Interviewer: Which surface does this minibinder cover? The target is U2 small nuclear ribonucleoprotein B, with this sequence: MSASVEPIQTLYINNLNDKLSKEQLKQSLYLLFSQFGTILDIVALKTERMRGQAWVSYLSVQNATDAMNKLQGFDFFGKPMKIQYAKTKSNAVERFEKALQVKA

The binder starts as: SEEEFREELERSLEEVEERASDKEEARRLAEAIRRDPFLAQIFIAIVKGMKGDVDADRILRGVRAFLEELARLRNQ

Predicted structure:
Amino acid sequence: MSASVEPIQTLYINNLNDKLSKEQLKQSLYLLFSQFGTILDIVALKTERMRGQAWVSYLSVQNATDAMNKLQGFDFFGKPMKIQYAKTKSNAVERFEKALQVKA
Amino acid sequence: SEEEFREELERSLEEVEERASDKEEARRLAEAIRRDPFLAQIFIAIVKGMKGDVDADRILRGVRAFLEELARLRNQ
Repeated sequence: MSASVEPIQTLYINNLNDKLSKEQLKQSLYLLFSQFGTILDIVALKTERMRGQAWVSYLSVQNATDAMNKLQGFDFFGKPMKIQYAKTKSNAVERFEKALQVKA
Repeated sequence: SEEEFREELERSLEEVEERASDKEEARRLAEAIRRDPFLAQIFIAIVKGMKGDVDADRILRGVRAFLEELARLRNQ
């Protein structure tokens, strides 16, 4: 349970291996995190400030919570993942939620 | 080594195929994993990281999603 951030559908992940290319990192995270539900988006940046970080957005908060609890400290390509809820929803999550509201 | 990698891959595949609810799909996905060294590397890491708490159908869902996303990107 994260006492510092409210549960949302987007996870922030750091301490990731930075030897992988951007595409390899996204693909590997997609495989790993799809175990816990449908992924709306993965963002991985390779800039100096953003290396070893990624955001994974799920359809539901429960998916994100399950993934965070199961994968906390998971040794991925030699480095233990550090996972927490992101501070804000991703643009993909916001667009998906608005589409559902319009349908109703 | 290449031999050690292959042995680990086959052990990981055997564990998942044995536990999978859809054996035919599991076998098809296993062949896809064997053909892609990077996918195989990720798969091994996941199976070993679960430390015996392996949910084969969930892992295979991840593999299926990976392959579908890869195919989607090739069609763009």

Designer: It covers a target helix running through Gln24, Gln27, Ser28, Tyr30, Leu31, Leu32, Gln35 and Phe36, along with Lys70 and the stretch from Phe74 to Phe77. The binder meets this mix of greasy and polar side chains mainly with its third and fourth helices. All the structures and binding changes here are computed predictions, with nothing measured.

Interviewer: Would I42V likely compromise the binder's hold on the target?

Designer: Unlikely; the predicted hold tightens greatly. Ile42, in the binder's third helix, rests against the target's Ser28, Leu31 and Phe77. Valine keeps the first two and trades Phe77 for Phe76, while the binder's Phe66 gains the target's Tyr30. Removing one carbon may let the helices settle more snugly. This variant becomes the parent, the design that further substitutions build on.

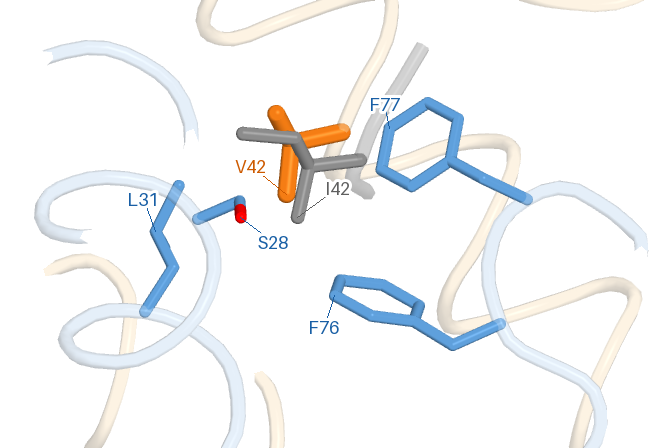
I42V beside the target's Ser28, Leu31, Phe76 and Phe77, with the old side chain gray, the new one orange and target residues blue. Only one of the repeated predictions is pictured each time, with dashes for its possible hydrogen bonds; the text counts only contacts that most of the models share.

Interviewer: How would you classify F38I: enhancing, neutral or detrimental?

Designer: Strongly detrimental to predicted affinity. Phe38, in the same helix, lies against the target's Gln24 and Gln27, whereas isoleucine only grazes Gln24. The binder's Ala45 also loses the target's Phe76. A branched side chain seems a poor replacement for the broad ring.

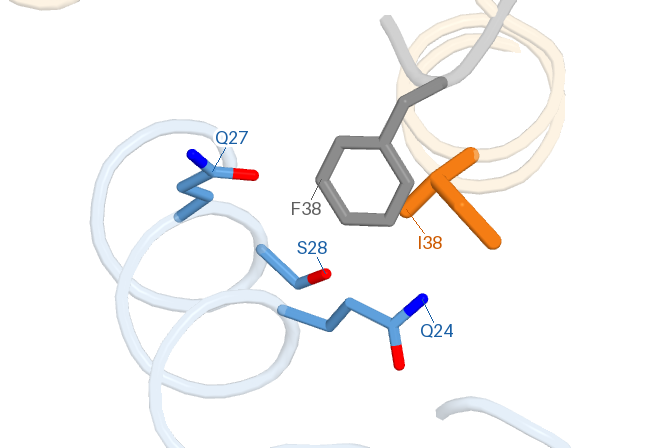
F38I near the target's Gln24, Gln27 and Ser28.

Interviewer: So if I introduce F38L/R61N, does binding go down?

Designer: Yes, predicted binding drops sharply. Leucine still reaches both glutamines, but in the fourth helix, the shorter Asn61 loses the hydrogen bond Arg61 makes to the target's Gln35 backbone. The binder's Ala45 also leaves the target's Phe76 and Phe77. This pair alone cannot tell us which substitution is responsible.

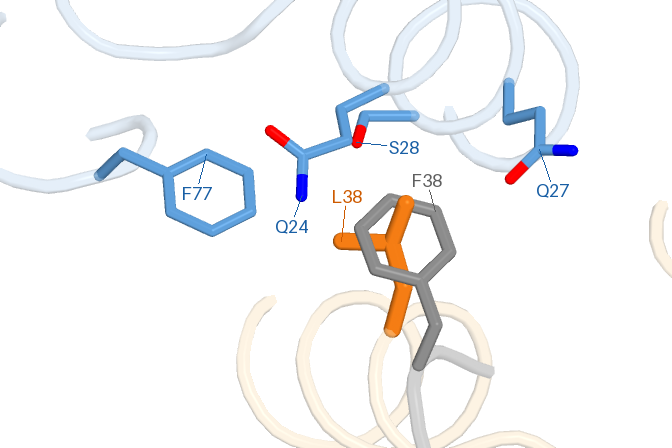
F38L with the target's Gln24, Gln27, Ser28 and Phe77.

Interviewer: Is Q41M/F66Y likely to weaken the hold?

Designer: No, the modelled hold gets firmer. Met41, in the third helix, meets the target's Phe77 as glutamine does. Tyr66, in the fourth, keeps phenylalanine's partners on the target: Gln27, Tyr30 and Leu31. Methionine may suit an aromatic neighbor better, and tyrosine's hydroxyl may suit a partly polar edge, but the unchanged contacts single out neither. Both go into the new parent.

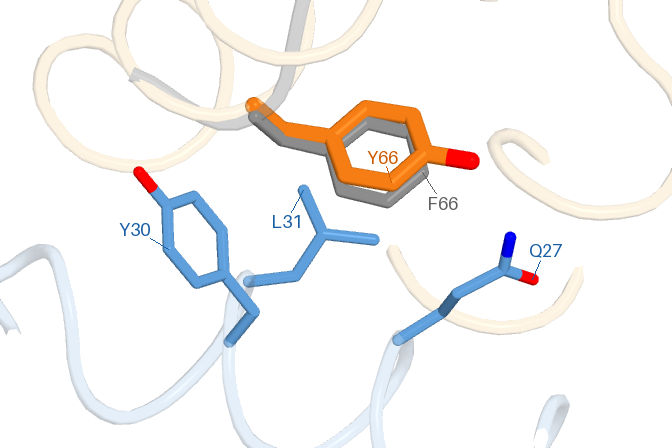
F66Y against the target's Gln27, Tyr30 and Leu31.

Interviewer: Where does F38L/I59L fall: enhancing, neutral or detrimental?

Designer: It is predicted to be severely detrimental. Leu38 retains the target's Gln24 and Gln27, and Leu59, in the fourth helix, brushes Gln35 just as isoleucine does. Elsewhere the binder's Met50 gains the target's Lys70, while Ala45 loses Phe76. That hints at a shift in how the third helix sits.

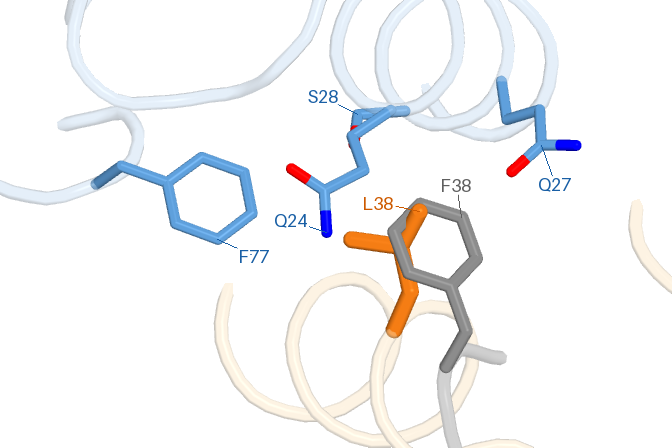
F38L among the target's Gln24, Gln27, Ser28 and Phe77.

Interviewer: And with I59L alone, does binding go down?

Designer: Yes, computed binding falls, though less steeply. Leucine adds a faint touch on the target's Leu31 to the one on Gln35, but the binder's Phe38 loses Gln27 and its Arg58 loses Phe36. Isoleucine's shape may help position the residues that make the real contacts.

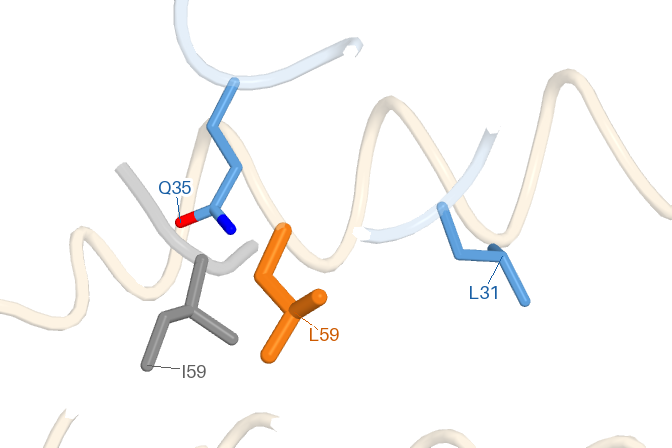
I59L near the target's Leu31 and Gln35.

Interviewer: Would S21G/D57E compromise the hold?

Designer: Unlikely; the predicted hold stays about the same. The binder's position 21 is in a loop and 57 is in the fourth helix, and neither has a lasting contact with the target before or after. The parent stays as it is.

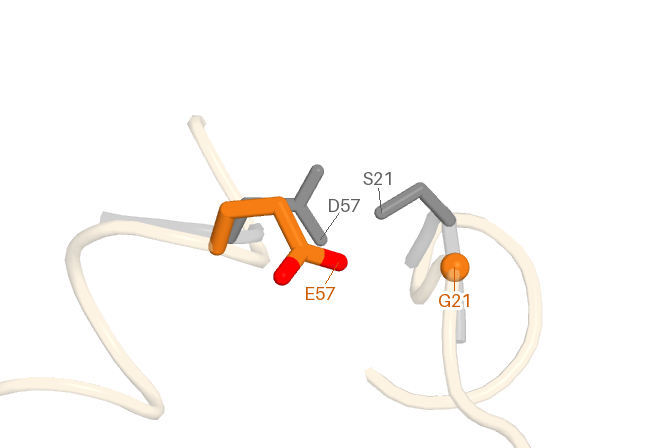
S21G/D57E, with no target residue close enough to be drawn.

Interviewer: How do you classify F38L by itself?

Designer: Heavily detrimental in the prediction. Leucine touches the target's Gln24 and Gln27 just as phenylalanine does, so the contacts don't explain the loss. Still, this substitution is sufficient for a large drop, and isoleucine fares badly too. I infer that the flat aromatic face matters, beyond simply being hydrophobic.

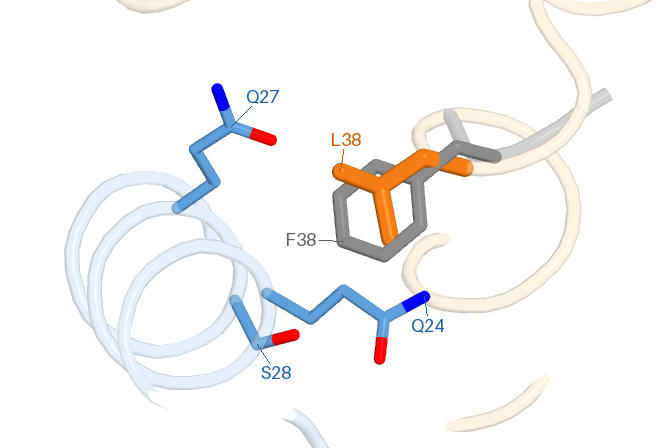
F38L beside the target's Gln24, Gln27 and Ser28.

Interviewer: If I introduce V42F/R58N, does binding fall?

Designer: Yes, it is expected to fall a long way. Phe42 adds the target's Gln27 and Phe77 to valine's Ser28 and Leu31, but the binder's Ala45 loses Phe76 and Tyr66 loses Tyr30. Arg58, in the fourth helix, lies along the target's Gln35 and Phe36, while asparagine scarcely reaches Gln35. Crowding at 42, lost reach at 58, or both could be responsible.

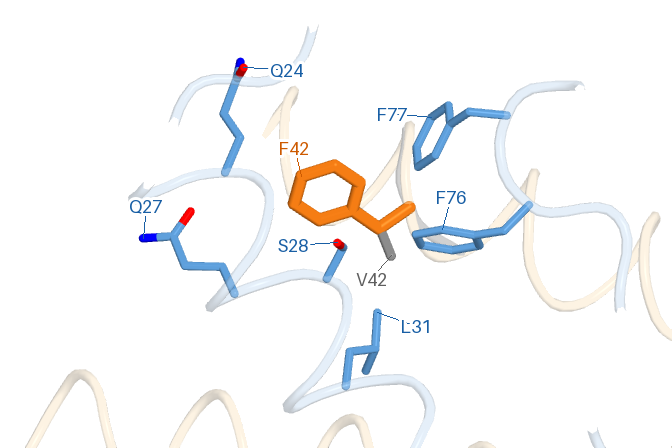
V42F among the target's Gln24, Gln27, Ser28, Leu31, Phe76 and Phe77.

Interviewer: Might M50I/A65E loosen the binder's grip?

Designer: Yes, the modelled grip loosens considerably. Met50, late in the third helix, presses on the target's Phe74, whereas isoleucine only skims Phe74 and Gln35. Ala65, in the fourth, sits against the target's Tyr30, and the larger, charged glutamate merely brushes Tyr30 and Ser34. The salt bridge from the binder's Asp53 to the target's Lys70 goes too, as does Arg58's contact with Phe36. Both sites lose close packing, so either could contribute.

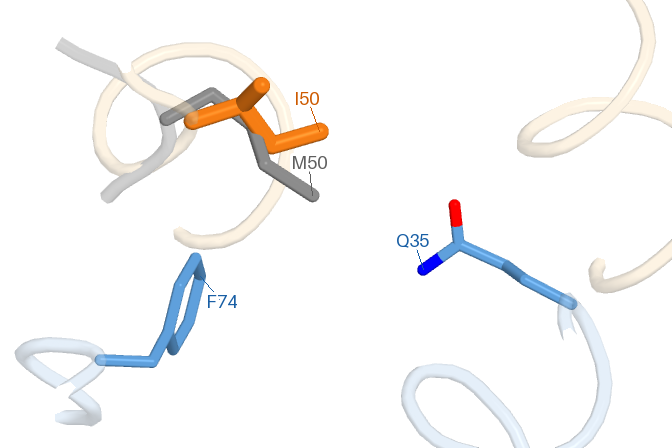
M50I near the target's Gln35 and Phe74.

Interviewer: Is L39W/R58L enhancing, neutral or detrimental?

Designer: Very detrimental to predicted affinity. In the parent, the third helix's Leu39 touches the target's Leu31, and Arg58 covers Gln35 and Phe36. The variant has no reliable placement on the target, so I can't describe new contacts. Tryptophan may be too bulky, and leucine lacks arginine's length and polar tip.

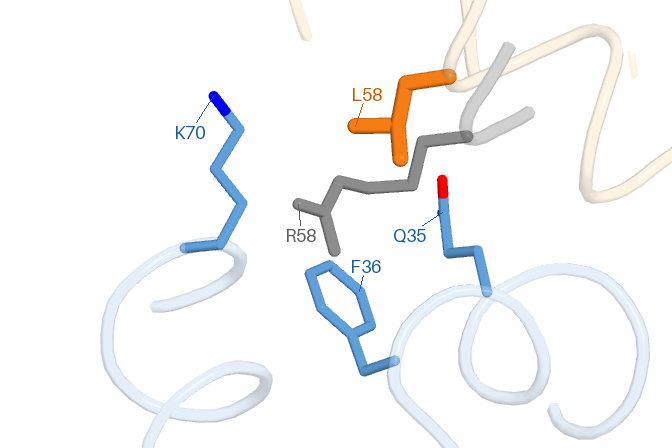
R58L with the target's Gln35, Phe36 and Lys70.

Interviewer: Does binding go down with L39F/Y66H?

Designer: Yes, the prediction has it dropping. Phe39 keeps leucine's contact with the target's Leu31. His66 retains Gln27 and Leu31 but loses Tyr30. The smaller, more polar ring may cover that patch less well, although added bulk at 39 could also matter.

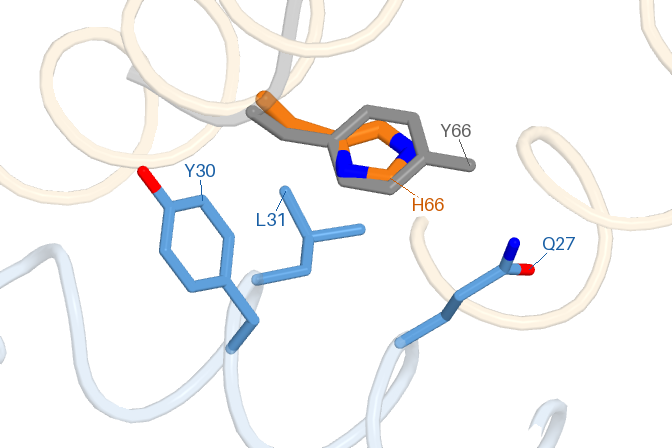
Y66H beside the target's Gln27, Tyr30 and Leu31.

Interviewer: Would A45S/I46A likely compromise the hold?

Designer: Yes, the computed hold weakens drastically, and no dependable pose emerges. In the parent's third helix, Ala45 nestles against the target's Phe76 and Phe77, and Ile46 against Leu31 and Leu32. Serine brings a hydroxyl to an oily spot, while alanine removes most of isoleucine's bulk. Either could undermine the hydrophobic center of the interface.

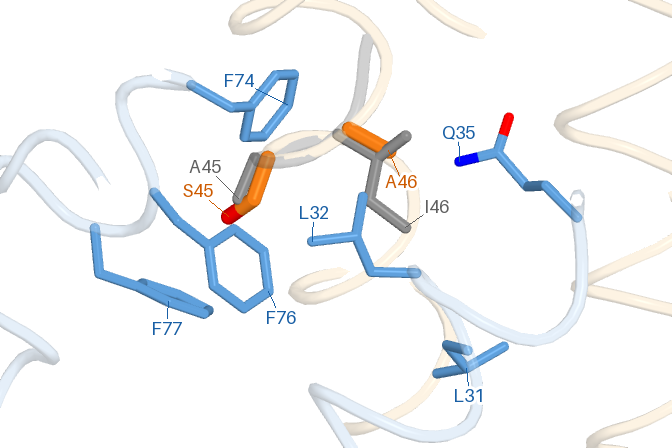
A45S/I46A laid onto the parent's pose, with the target's Leu31, Leu32, Gln35, Phe74, Phe76 and Phe77.

Interviewer: How would you classify M50Y/L70Q?

Designer: Enhancing, by the prediction. Tyr50 keeps methionine's packing on the target's Phe74 and adds a hydrogen bond to Gln35. In the binder's fourth helix, Leu70 has no stable target contact, and glutamine just grazes Gln27. The binder's Lys51 gains a salt bridge with the target's Asp75, and its Ile59 backbone bonds to Gln35, while Asp53 loses Lys70 and Tyr66 loses Gln27. Tyrosine's ring and hydroxyl plausibly suit this mixed site, but its share isn't isolated. Both substitutions carry forward.

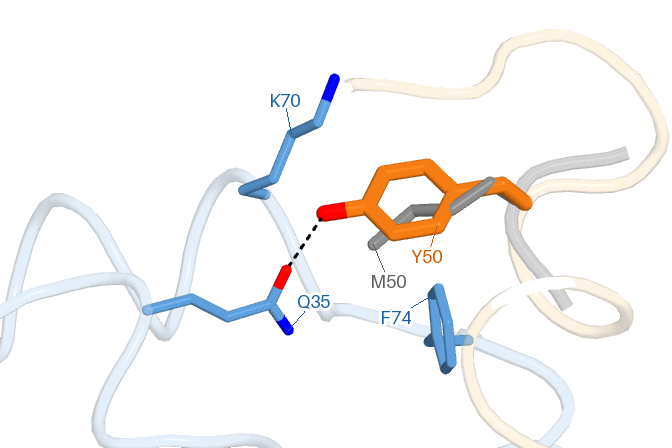
M50Y among the target's Gln35, Lys70 and Phe74.

Interviewer: So if I introduce V42M, does binding go down?

Designer: Yes, modelled binding declines. Methionine keeps the target's Ser28 and Leu31 and reaches Gln27, but gives up Phe76, as does the binder's Ala45. New contacts from the binder's Val63 to Leu31 and Tyr66 to Gln27 apparently don't compensate. Together with the isoleucine and phenylalanine variants, this suggests the site prefers a compact side chain.

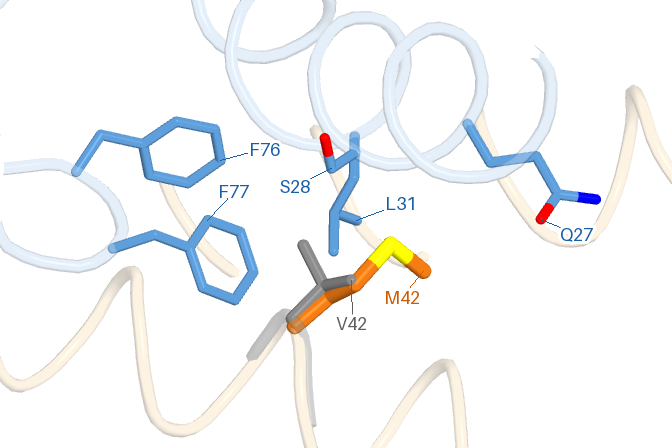
V42M with the target's Gln27, Ser28, Leu31, Phe76 and Phe77.

Interviewer: Is G49N/R58Q likely to weaken the hold?

Designer: Yes, it is predicted to weaken. Gly49, in the third helix, only brushes the target's Phe74 and Asp75, while asparagine packs on Phe74 and bonds to the Lys70 backbone. Gln58 still lies along Gln35 and Phe36 but lacks arginine's hydrogen bond to the Gln35 backbone. Farther off, the binder's Val42 loses Ser28 and Phe76, and Phe38 trades Gln27 for Ser28 and Phe77. The cost could come from the lost bond or from a displaced helix.

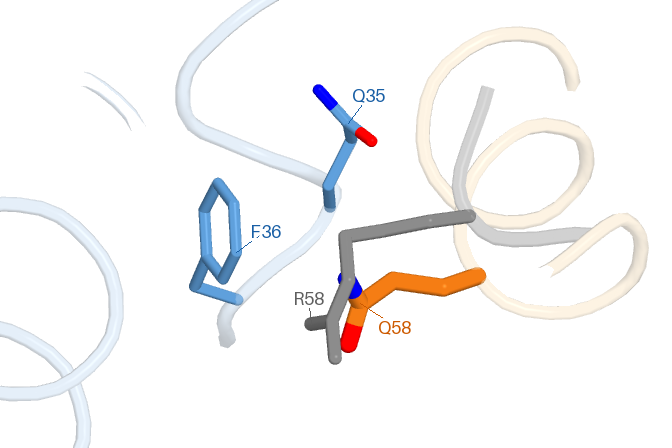
R58Q beside the target's Gln35 and Phe36.

Interviewer: And I46V/G62N: enhancing, neutral or detrimental?

Designer: Sharply detrimental in the prediction, with no trustworthy pose to inspect. Valine shortens the side chain that meets the target's Leu31 and Leu32. Gly62, in the fourth helix, lies just within reach of the target's Leu31, Ser34 and Gln35, where asparagine may have no room. I can't separate the two effects.

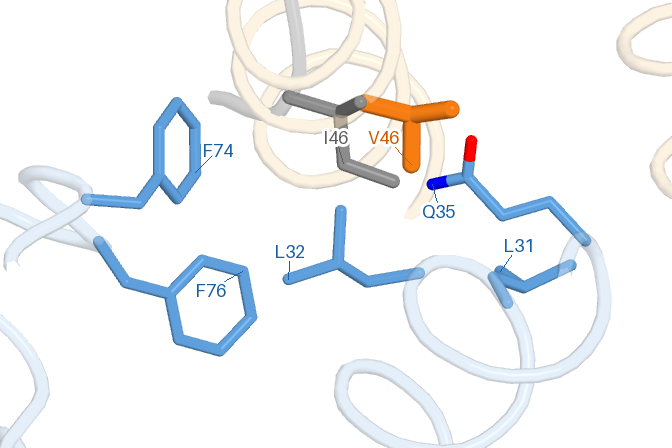
I46V with the target's Leu31, Leu32, Gln35, Phe74 and Phe76.

Interviewer: Which design comes out best overall?

Designer: The one carrying Q41M/I42V/M50Y/F66Y/L70Q. It has a confidently modelled interface and is predicted to bind far better than the start. Its sequence is: SEEEFREELERSLEEVEERASDKEEARRLAEAIRRDPFLAMVFIAIVKGYKGDVDADRILRGVRAYLEEQARLRNQ

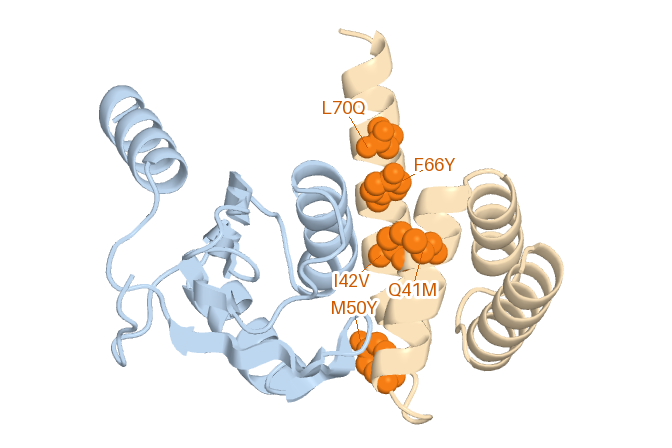
The whole final complex, with the target pale blue, the binder pale orange and side chains that differ from the start as orange spheres.

Interviewer: What does this target want from a binder?

Designer: The predictions favor a closely fitted hydrophobic center over the target's Leu31, Leu32, Phe76 and Phe77, supplied by the binder's Leu39, Met41, compact Val42, small Ala45 and Ile46. Around it they favor aromatic rings: Phe38 on the target's Gln24 and Gln27, Tyr66 on Tyr30 and Leu31, and Tyr50 on Phe74. The target's Gln35 serves as a polar anchor for the binder's Tyr50, long Arg58 and Ile59 backbone, with Arg61 alongside, while Lys51 pairs with the target's Asp75.

The clearest things to avoid, each predicted to hurt on its own, are leucine or isoleucine at 38, a longer side chain at 42 and leucine at 59. Paired substitutions also argue, less firmly, against shrinking 46, shortening 58 or 61, enlarging 39, or putting polar groups at the small positions 45, 49, 62 and 65. Throughout, the predictions favor a close fit over simply touching more of the target.